Mutating a nanobody against the sensory transduction protein RegX3

The nanobody in this study covers a mostly helical surface of RegX3 from Oscillospiraceae, where a tyrosine, several leucines and a methionine lie among charged side chains. All structures and binding outcomes here come from computation, not measurement.

Target sequence: MALPPREYELLLCLMRNKGQVLRREQLLDKVWGIDFEGGDRAVDGRIKVLRAALGPAGKQIRTVFKVGYKLEEGAHG

Starting nanobody: QVQLVESGGRLVQTGGSLRLSCAASGDTSSIDAMGWFRQAPGKEREFVAAILWSSGSAYYADSVAGRFTISRDNAKNTVALQMNSLKPEDTAIYYCAANVRLSSGRYRTYWGQGTQVTVSS

A model of the two together, with the target as the first chain:
Amino acid sequence: MALPPREYELLLCLMRNKGQVLRREQLLDKVWGIDFEGGDRAVDGRIKVLRAALGPAGKQIRTVFKVGYKLEEGAHG
Amino acid sequence: QVQLVESGGRLVQTGGSLRLSCAASGDTSSIDAMGWFRQAPGKEREFVAAILWSSGSAYYADSVAGRFTISRDNAKNTVALQMNSLKPEDTAIYYCAANVRLSSGRYRTYWGQGTQVTVSS
Repeated sequence: MALPPREYELLLCLMRNKGQVLRREQLLDKVWGIDFEGGDRAVDGRIKVLRAALGPAGKQIRTVFKVGYKLEEGAHG
Repeated sequence: QVQLVESGGRLVQTGGSLRLSCAASGDTSSIDAMGWFRQAPGKEREFVAAILWSSGSAYYADSVAGRFTISRDNAKNTVALQMNSLKPEDTAIYYCAANVRLSSGRYRTYWGQGTQVTVSS
């Protein structure tokens, strides 16, 4: 499966905000923009695809219940 | 439009090192990030590494962390991937990707054509 542009853009958005929780609406605004035709749940589906594409590294993408998603930092030095 | 050209892929021995390079051309002023993906025979394309253009912050797939280093040269619009301690499972076509911020505020990803890396035992 080729990595669709949405999943790469989603990863980069999470990287720009590493360690911070991004609300679903923030992710929609930053990655999809105002004119997309998916429901608000499009983010959830793309996170699932991104996690699968990252393999073991996908575990660093955490779901924060009722809030959104964050990319965890590795061990802090 | 952004065009990406990868170079540096070749045959190397297990334990060896290799440096890949990717040059971006065209409308490069809005590049936000660049990165590398790879695809092994019979497998899906997987993320390898990415670097944010302005800050230089990098992120690596767990399978390459500690062995690969991504770096950028903003003046030349290039990104490089230094690959050390290569293993046969690193054999793949390596693809460069560039993430570009559009005037709308949305992002678009451009892909290169790939460069073959083969690691022999």

Residues are numbered sequentially along each chain, without an antibody numbering scheme. Mutations always refer to the binder, and each variant is built on and compared with the best design so far.

At the start, binder F37, A50, A97 and T109 surround target Y8, while framework F47 rests on target L11 and L54. In CDR2, L52 lies against target M15 and R16. In CDR1, D32 forms a salt bridge with that same arginine.

The first variant combines Y59->H, N99->G and T109->S, and its predicted effect is neutral. Originally, Y59 in CDR2 lies against target L11, M15, Q60 and L71, with hydrogen bonds to Q60 and the A57 backbone. In CDR3, N99 touches target L12 and hydrogen-bonds to R16. The variant has no reliable pose to show what replaces these contacts, and the starting design stays.

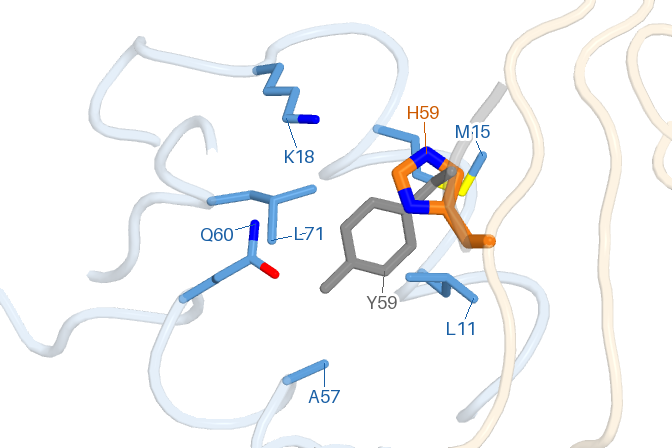
Y59->H near target L11, M15, Q60 and L71, with the old side chain gray, the new one orange and the target blue. Each close-up shows one of several predicted models, with close polar atoms joined by dashes; the discussion ignores those that don't recur across predictions.

A33->G with R108->Y comes out behind in the prediction. Glycine removes the CDR1 methyl group that touches target L12, and tyrosine removes a CDR3 positive charge at the fringe of target E9. Either loss could matter, but the variant's placement is uncertain.

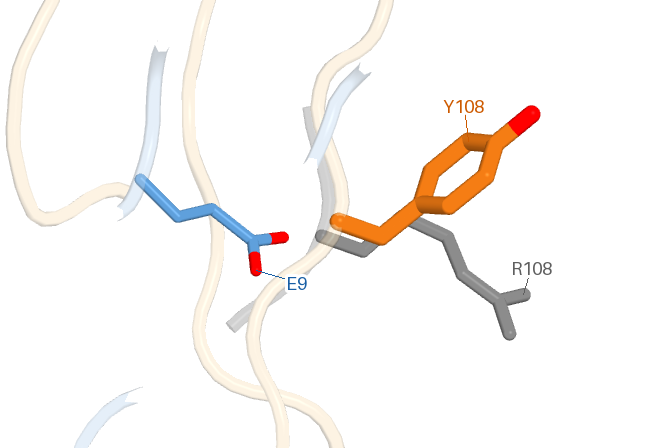
R108->Y beside target E9, overlaid on the earlier design's pose.

A97->L with T109->R is predicted to bind worse. Both original CDR3 residues are small and sit against target Y8. Longer side chains may crowd the ring, though no dependable pose confirms this.

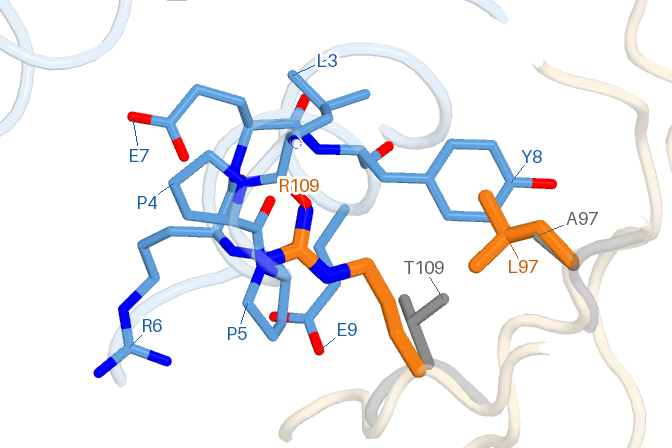
T109->R and A97->L near target residues L3 to E9, overlaid on the earlier design's pose.

Y59->H with N99->G comes out ahead in the prediction and becomes the best design so far. The pose shifts. H59 keeps tyrosine's contacts with target M15, Q60 and L71, gives up L11 and A57, and adds a hydrogen bond to K18, a good use of a compact ring that can both donate and accept. G99 trades asparagine's contacts for a backbone hydrogen bond to target Y8. Binder F47 gains a backbone hydrogen bond with target L54, while binder Y107 leaves R16.

The two mutations share the credit. Since the first variant differs only by T109->S, threonine's methyl group seems worth keeping.

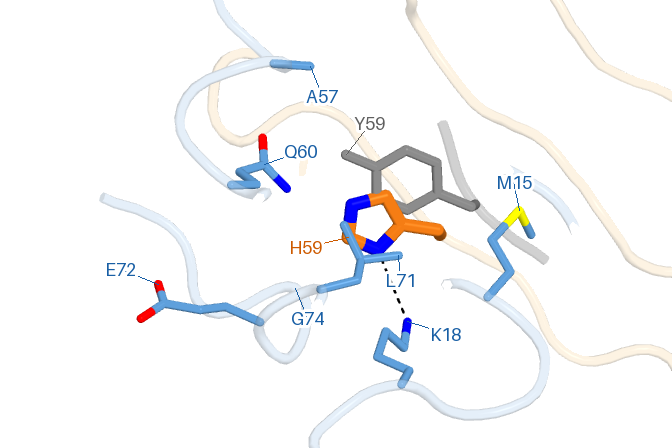
Y59->H among target M15, K18, Q60 and L71.

The predicted effect of D32->F with A33->F is strongly negative. In the shifted pose, these CDR1 residues only graze the target, D32 at L12 and R16, and A33 at Y8 and L12. Two phenyl rings may need more room than there is, and the charge complementing R16 disappears. No clear pose emerges.

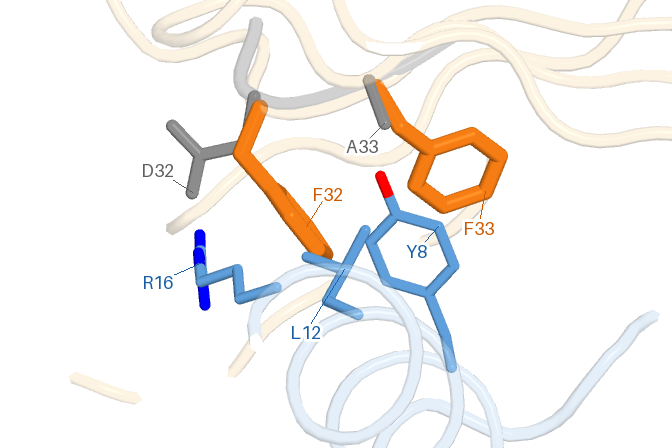
A33->F and D32->F near target Y8, L12 and R16, overlaid on the earlier design's pose.

A33->V with G99->Y is predicted to bind far worse. Both mutations add bulk near target Y8, which A33 brushes and the G99 backbone bonds to. Without a trustworthy pose, the fault could lie with either one or with their combination.

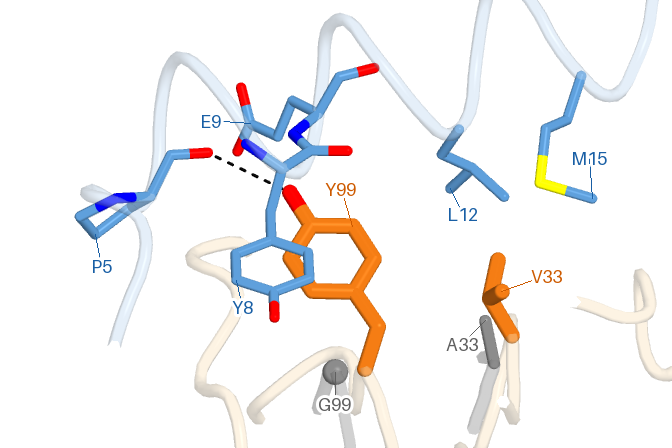
G99->Y and A33->V near target Y8, E9, L12 and M15.

A50->R, G99->W and T109->V together fall far behind in the prediction. Arginine puts a long, charged chain where alanine meets the nonpolar target M15. Tryptophan adds bulk beside target Y8, and valine removes a hydroxyl near L3 and Y8. Each is a plausible cost, but the new contacts are unresolved.

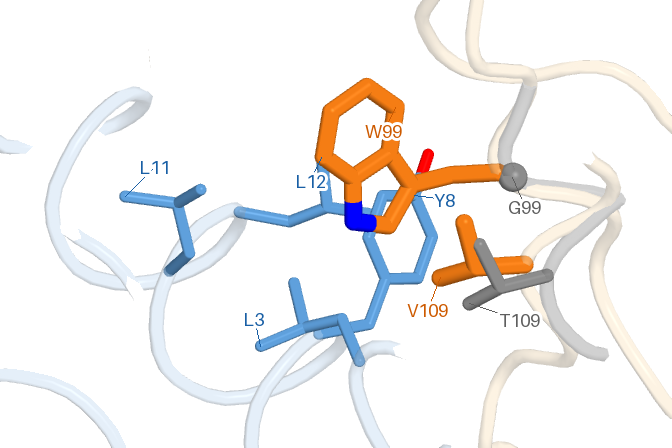
G99->W and T109->V near target L3, Y8, L11 and L12, overlaid on the earlier design's pose.

The combination D32->R, G99->M and Y107->E is predicted to be very damaging. Although the variant cannot be placed reliably, charge offers a likely reason. Arginine arrives near target R16, and glutamate replaces a CDR3 ring lying on target Y8 and E9, so both could face their own charge. Methionine's part is unclear.

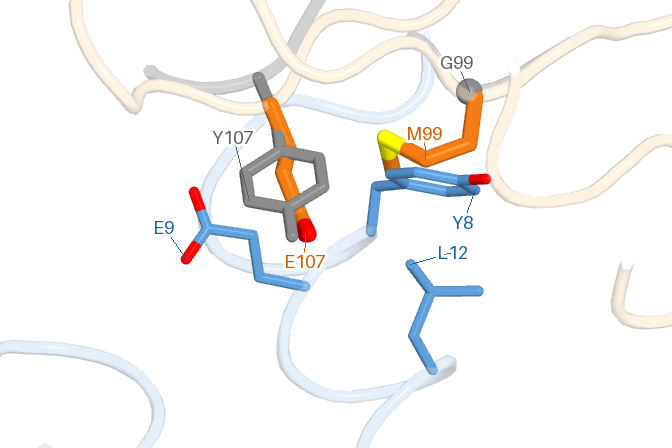
Y107->E and G99->M near target Y8, E9 and L12, overlaid on the earlier design's pose.

With S57->D, H59->Y and G99->K, predicted binding is much worse. Restoring tyrosine removes the histidine that bonds to target K18 and Q60. The other mutations bring charges close to target M15 and Y8, where burial could be costly. No convincing pose separates these effects.

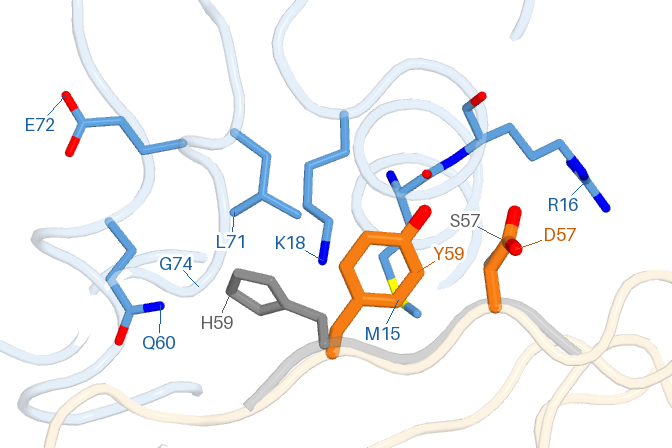
H59->Y and S57->D near target M15, K18, Q60 and L71, overlaid on the earlier design's pose.

I51->L with H59->E has a negative predicted effect. I51 in CDR2 scarcely reaches target M15. Glutamate might seem a natural partner for target K18, but it lacks the ring that histidine lays against M15 and L71. That explanation is tentative, since the pose is uncertain.

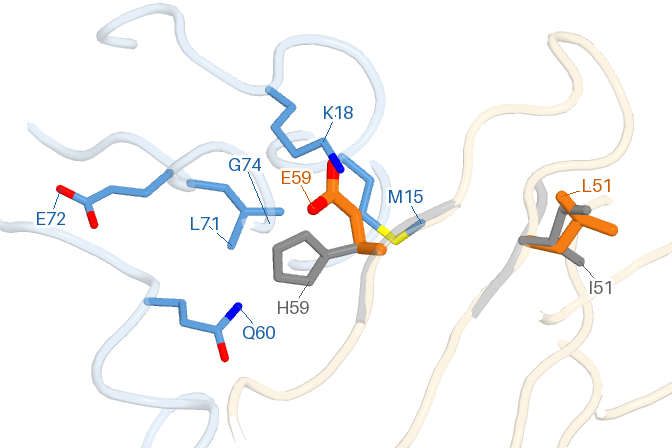
H59->E and I51->L near target M15, K18, Q60 and L71, overlaid on the earlier design's pose.

D32->T with A33->D comes out far behind in the prediction. The pair effectively moves a negative charge one position along CDR1, from near target R16 to near Y8 and L12. Those greasier neighbors would probably compensate a carboxylate poorly for lost water, though the model settles on no pose.

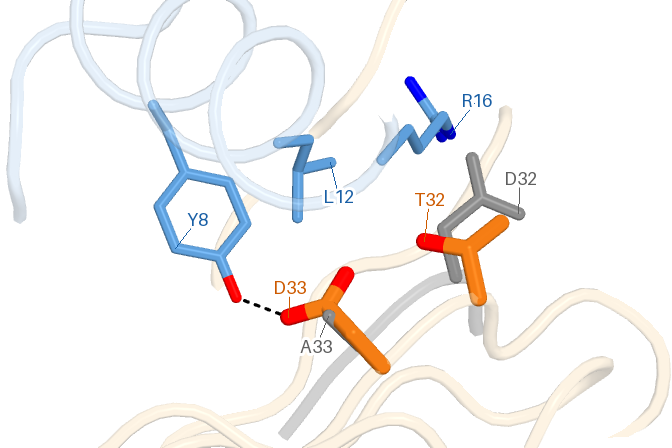
A33->D and D32->T near target Y8, L12 and R16.

Changing CDR2 with L52->D, S57->G and A58->D is predicted to be highly damaging. L52 covers target M15 and R16, S57 skims M15, and the A58 backbone hydrogen-bonds to K18. Aspartates might attract the basic residues, but losing leucine's nonpolar cover may outweigh that. The resulting geometry is unknown.

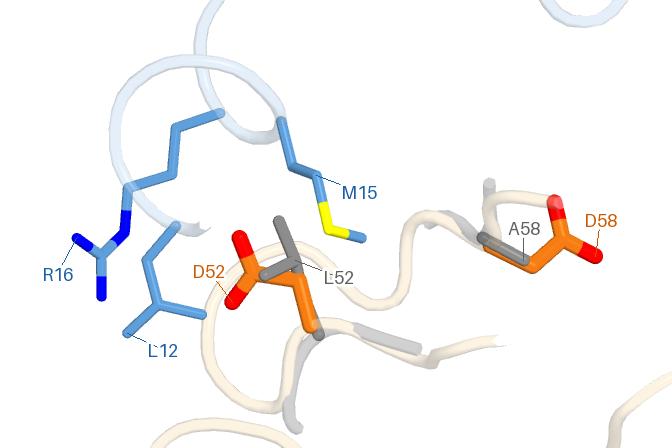
L52->D and A58->D near target L12, M15 and R16, overlaid on the earlier design's pose.

For A58->D, H59->V and T109->I, the predicted effect is also strongly negative. Valine cannot reproduce histidine's hydrogen bonds to target K18 and Q60, aspartate may disturb the neighboring backbone bond to K18, and isoleucine enlarges a residue near target L3 and Y8. With no firm pose, none can be singled out.

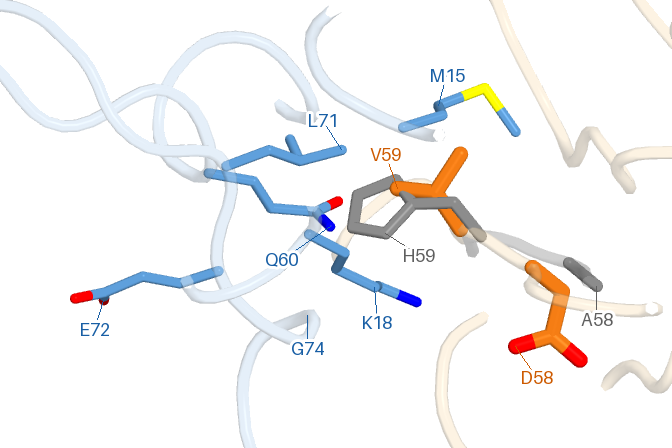
H59->V and A58->D near target M15, K18, Q60 and L71.

G99->Y with V100->F is predicted to be advantageous, and both mutations are carried forward. Y99 replaces glycine's backbone hydrogen bond with ring packing against target Y8 and L12, and framework W111 also reaches Y8. V100 only brushed Y8 and F100 makes no lasting contact, so any contribution from it may be indirect. Tyrosine at 99 fared badly alongside A33->V, which suggests that its value depends on its neighbors.

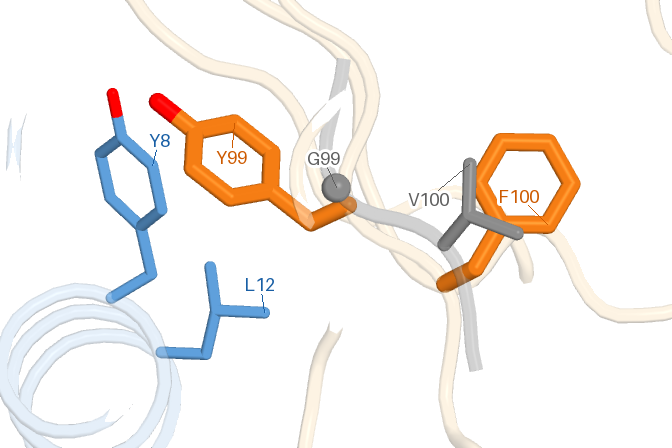
G99->Y and V100->F beside target Y8 and L12.

G105->Q with R106->N is predicted to be tolerated, with no clear gain, and is not kept. In CDR3, G105 hardly touches target E9, and R106 sits near the like-charged target R6. Neither replacement holds a contact, so relieving that apparent repulsion seems to offer little.

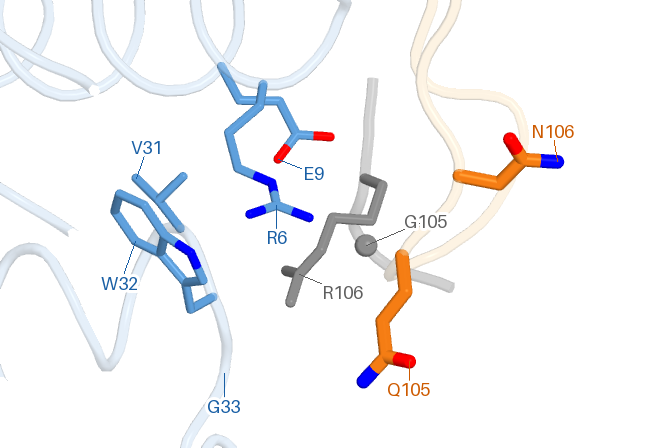
R106->N and G105->Q near target R6, E9 and W32.

A33->G, G35->N and Y99->G together are predicted to bind far better, giving a new best design so far. Binder G33 exchanges alanine's contact with target L12 for a backbone hydrogen bond to Y8. N35 both packs against Y8 and hydrogen-bonds to it, where glycine had no steady contact. G99 now only brushes that ring, and binder F37 and W111 leave it. Binder D32 and L52 gain contact with target L12, and binder R45 with M1.

The two glycines may make room for Y8 to meet asparagine's amide. No single mutation can take the credit, and A33->G was earlier part of a losing pair.

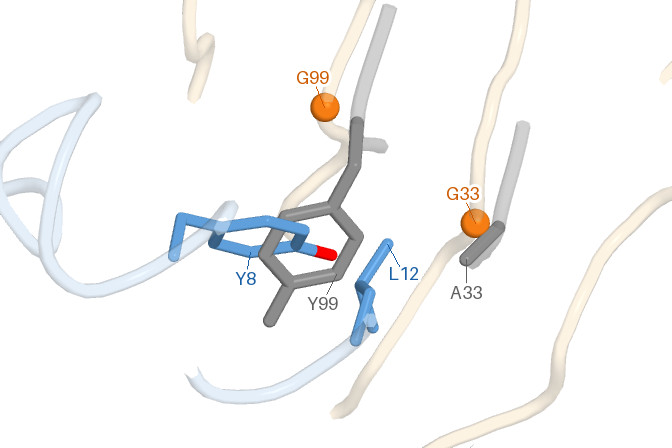
Y99->G and A33->G beside target Y8 and L12.

D32->N with I51->T is predicted to bind much worse. D32 now lies on target L12 and forms a salt bridge with R16, whereas the similarly shaped but neutral N32 only grazes E9 and L12. T51, like isoleucine, hardly meets target M15. Binder R101 also loses its salt bridge to target E9, and A97 its backbone bond to Y8, despite new contacts with target A2 and L3. The missing charge at 32 is the likelier cause, although it is not tested alone.

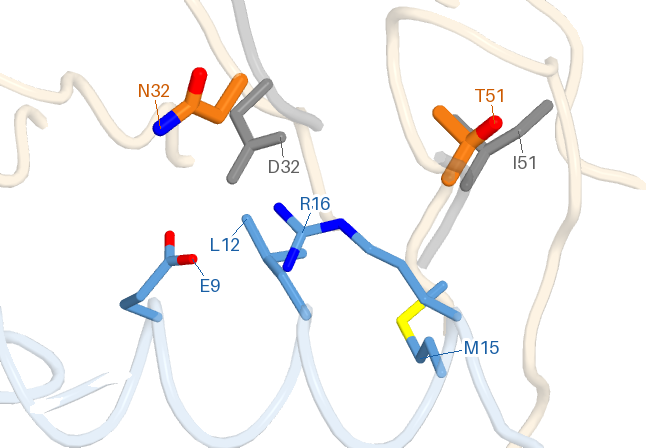
D32->N and I51->T near target E9, L12, M15 and R16.

The prediction puts D32->M with R101->Y far behind. These mutations remove the binder's side of the salt bridges to target R16 and E9. No reliable pose results, but easing the repulsion between binder R101 and target R16 apparently cannot make up the loss.

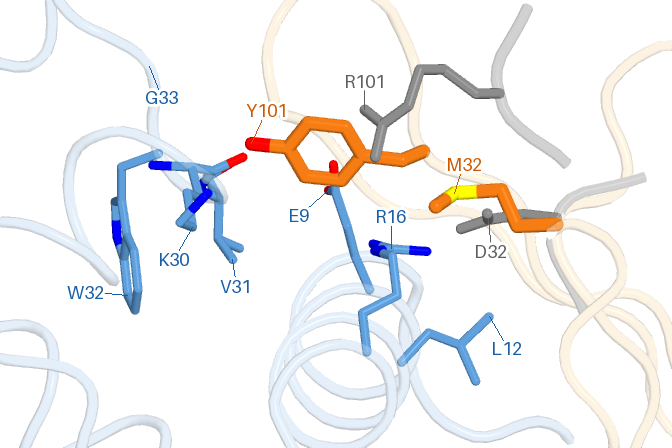
R101->Y and D32->M near target E9, L12 and R16, overlaid on the earlier design's pose.

N35->D, A50->M and G99->P have a strongly negative predicted effect. Aspartate puts a charge against target Y8 and loses the amide's ability to donate hydrogen bonds. Methionine may crowd target M15, and proline restricts the CDR3 backbone near Y8. These remain inferences, as the variant has no well-defined pose.

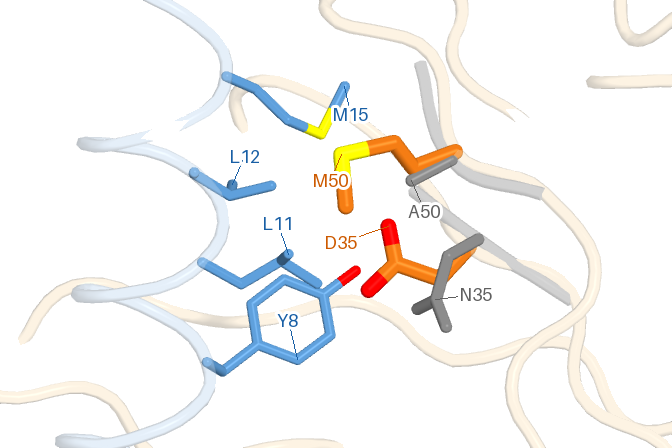
A50->M and N35->D near target Y8, L11, L12 and M15, overlaid on the earlier design's pose.

The best design overall carries A33->G, G35->N, Y59->H, N99->G and V100->F. It is predicted to bind far better than the start, and its interface is modelled with confidence.

Final nanobody: QVQLVESGGRLVQTGGSLRLSCAASGDTSSIDGMNWFRQAPGKEREFVAAILWSSGSAHYADSVAGRFTISRDNAKNTVALQMNSLKPEDTAIYYCAAGFRLSSGRYRTYWGQGTQVTVSS

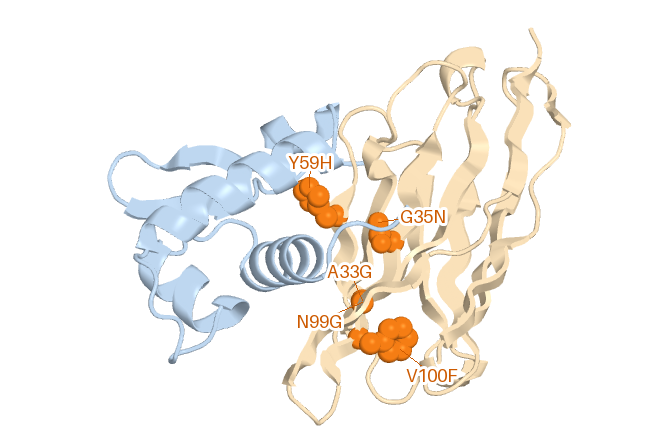
The final complex, with the target pale blue, the binder pale orange and side chains that differ from the start as orange spheres.

For this target, the predictions favor a close, partly polar fit around Y8: a neutral amide at binder position 35, glycines at 33 and 99, a small A97 whose backbone bonds to the tyrosine, and Y107 and T109 against it. They favor nonpolar cover from binder F47, A50 and L52 over target L11, L12, M15 and L54. At binder position 59, they favor histidine, which combines packing with hydrogen bonds to target K18 and Q60. Charges appear most useful where they are paired, binder D32 with target R16 and binder R101 with target E9.

Because the mutations come in groups, the warnings are less certain for any one position. The predictions argue against removing those salt bridges, placing charges on the nonpolar patch, or enlarging binder positions 33, 50, 97 and 109. Bulk at 99 works only in some surroundings, and the modelled gain is greatest when room around target Y8 comes together with hydrogen-bond partners for it.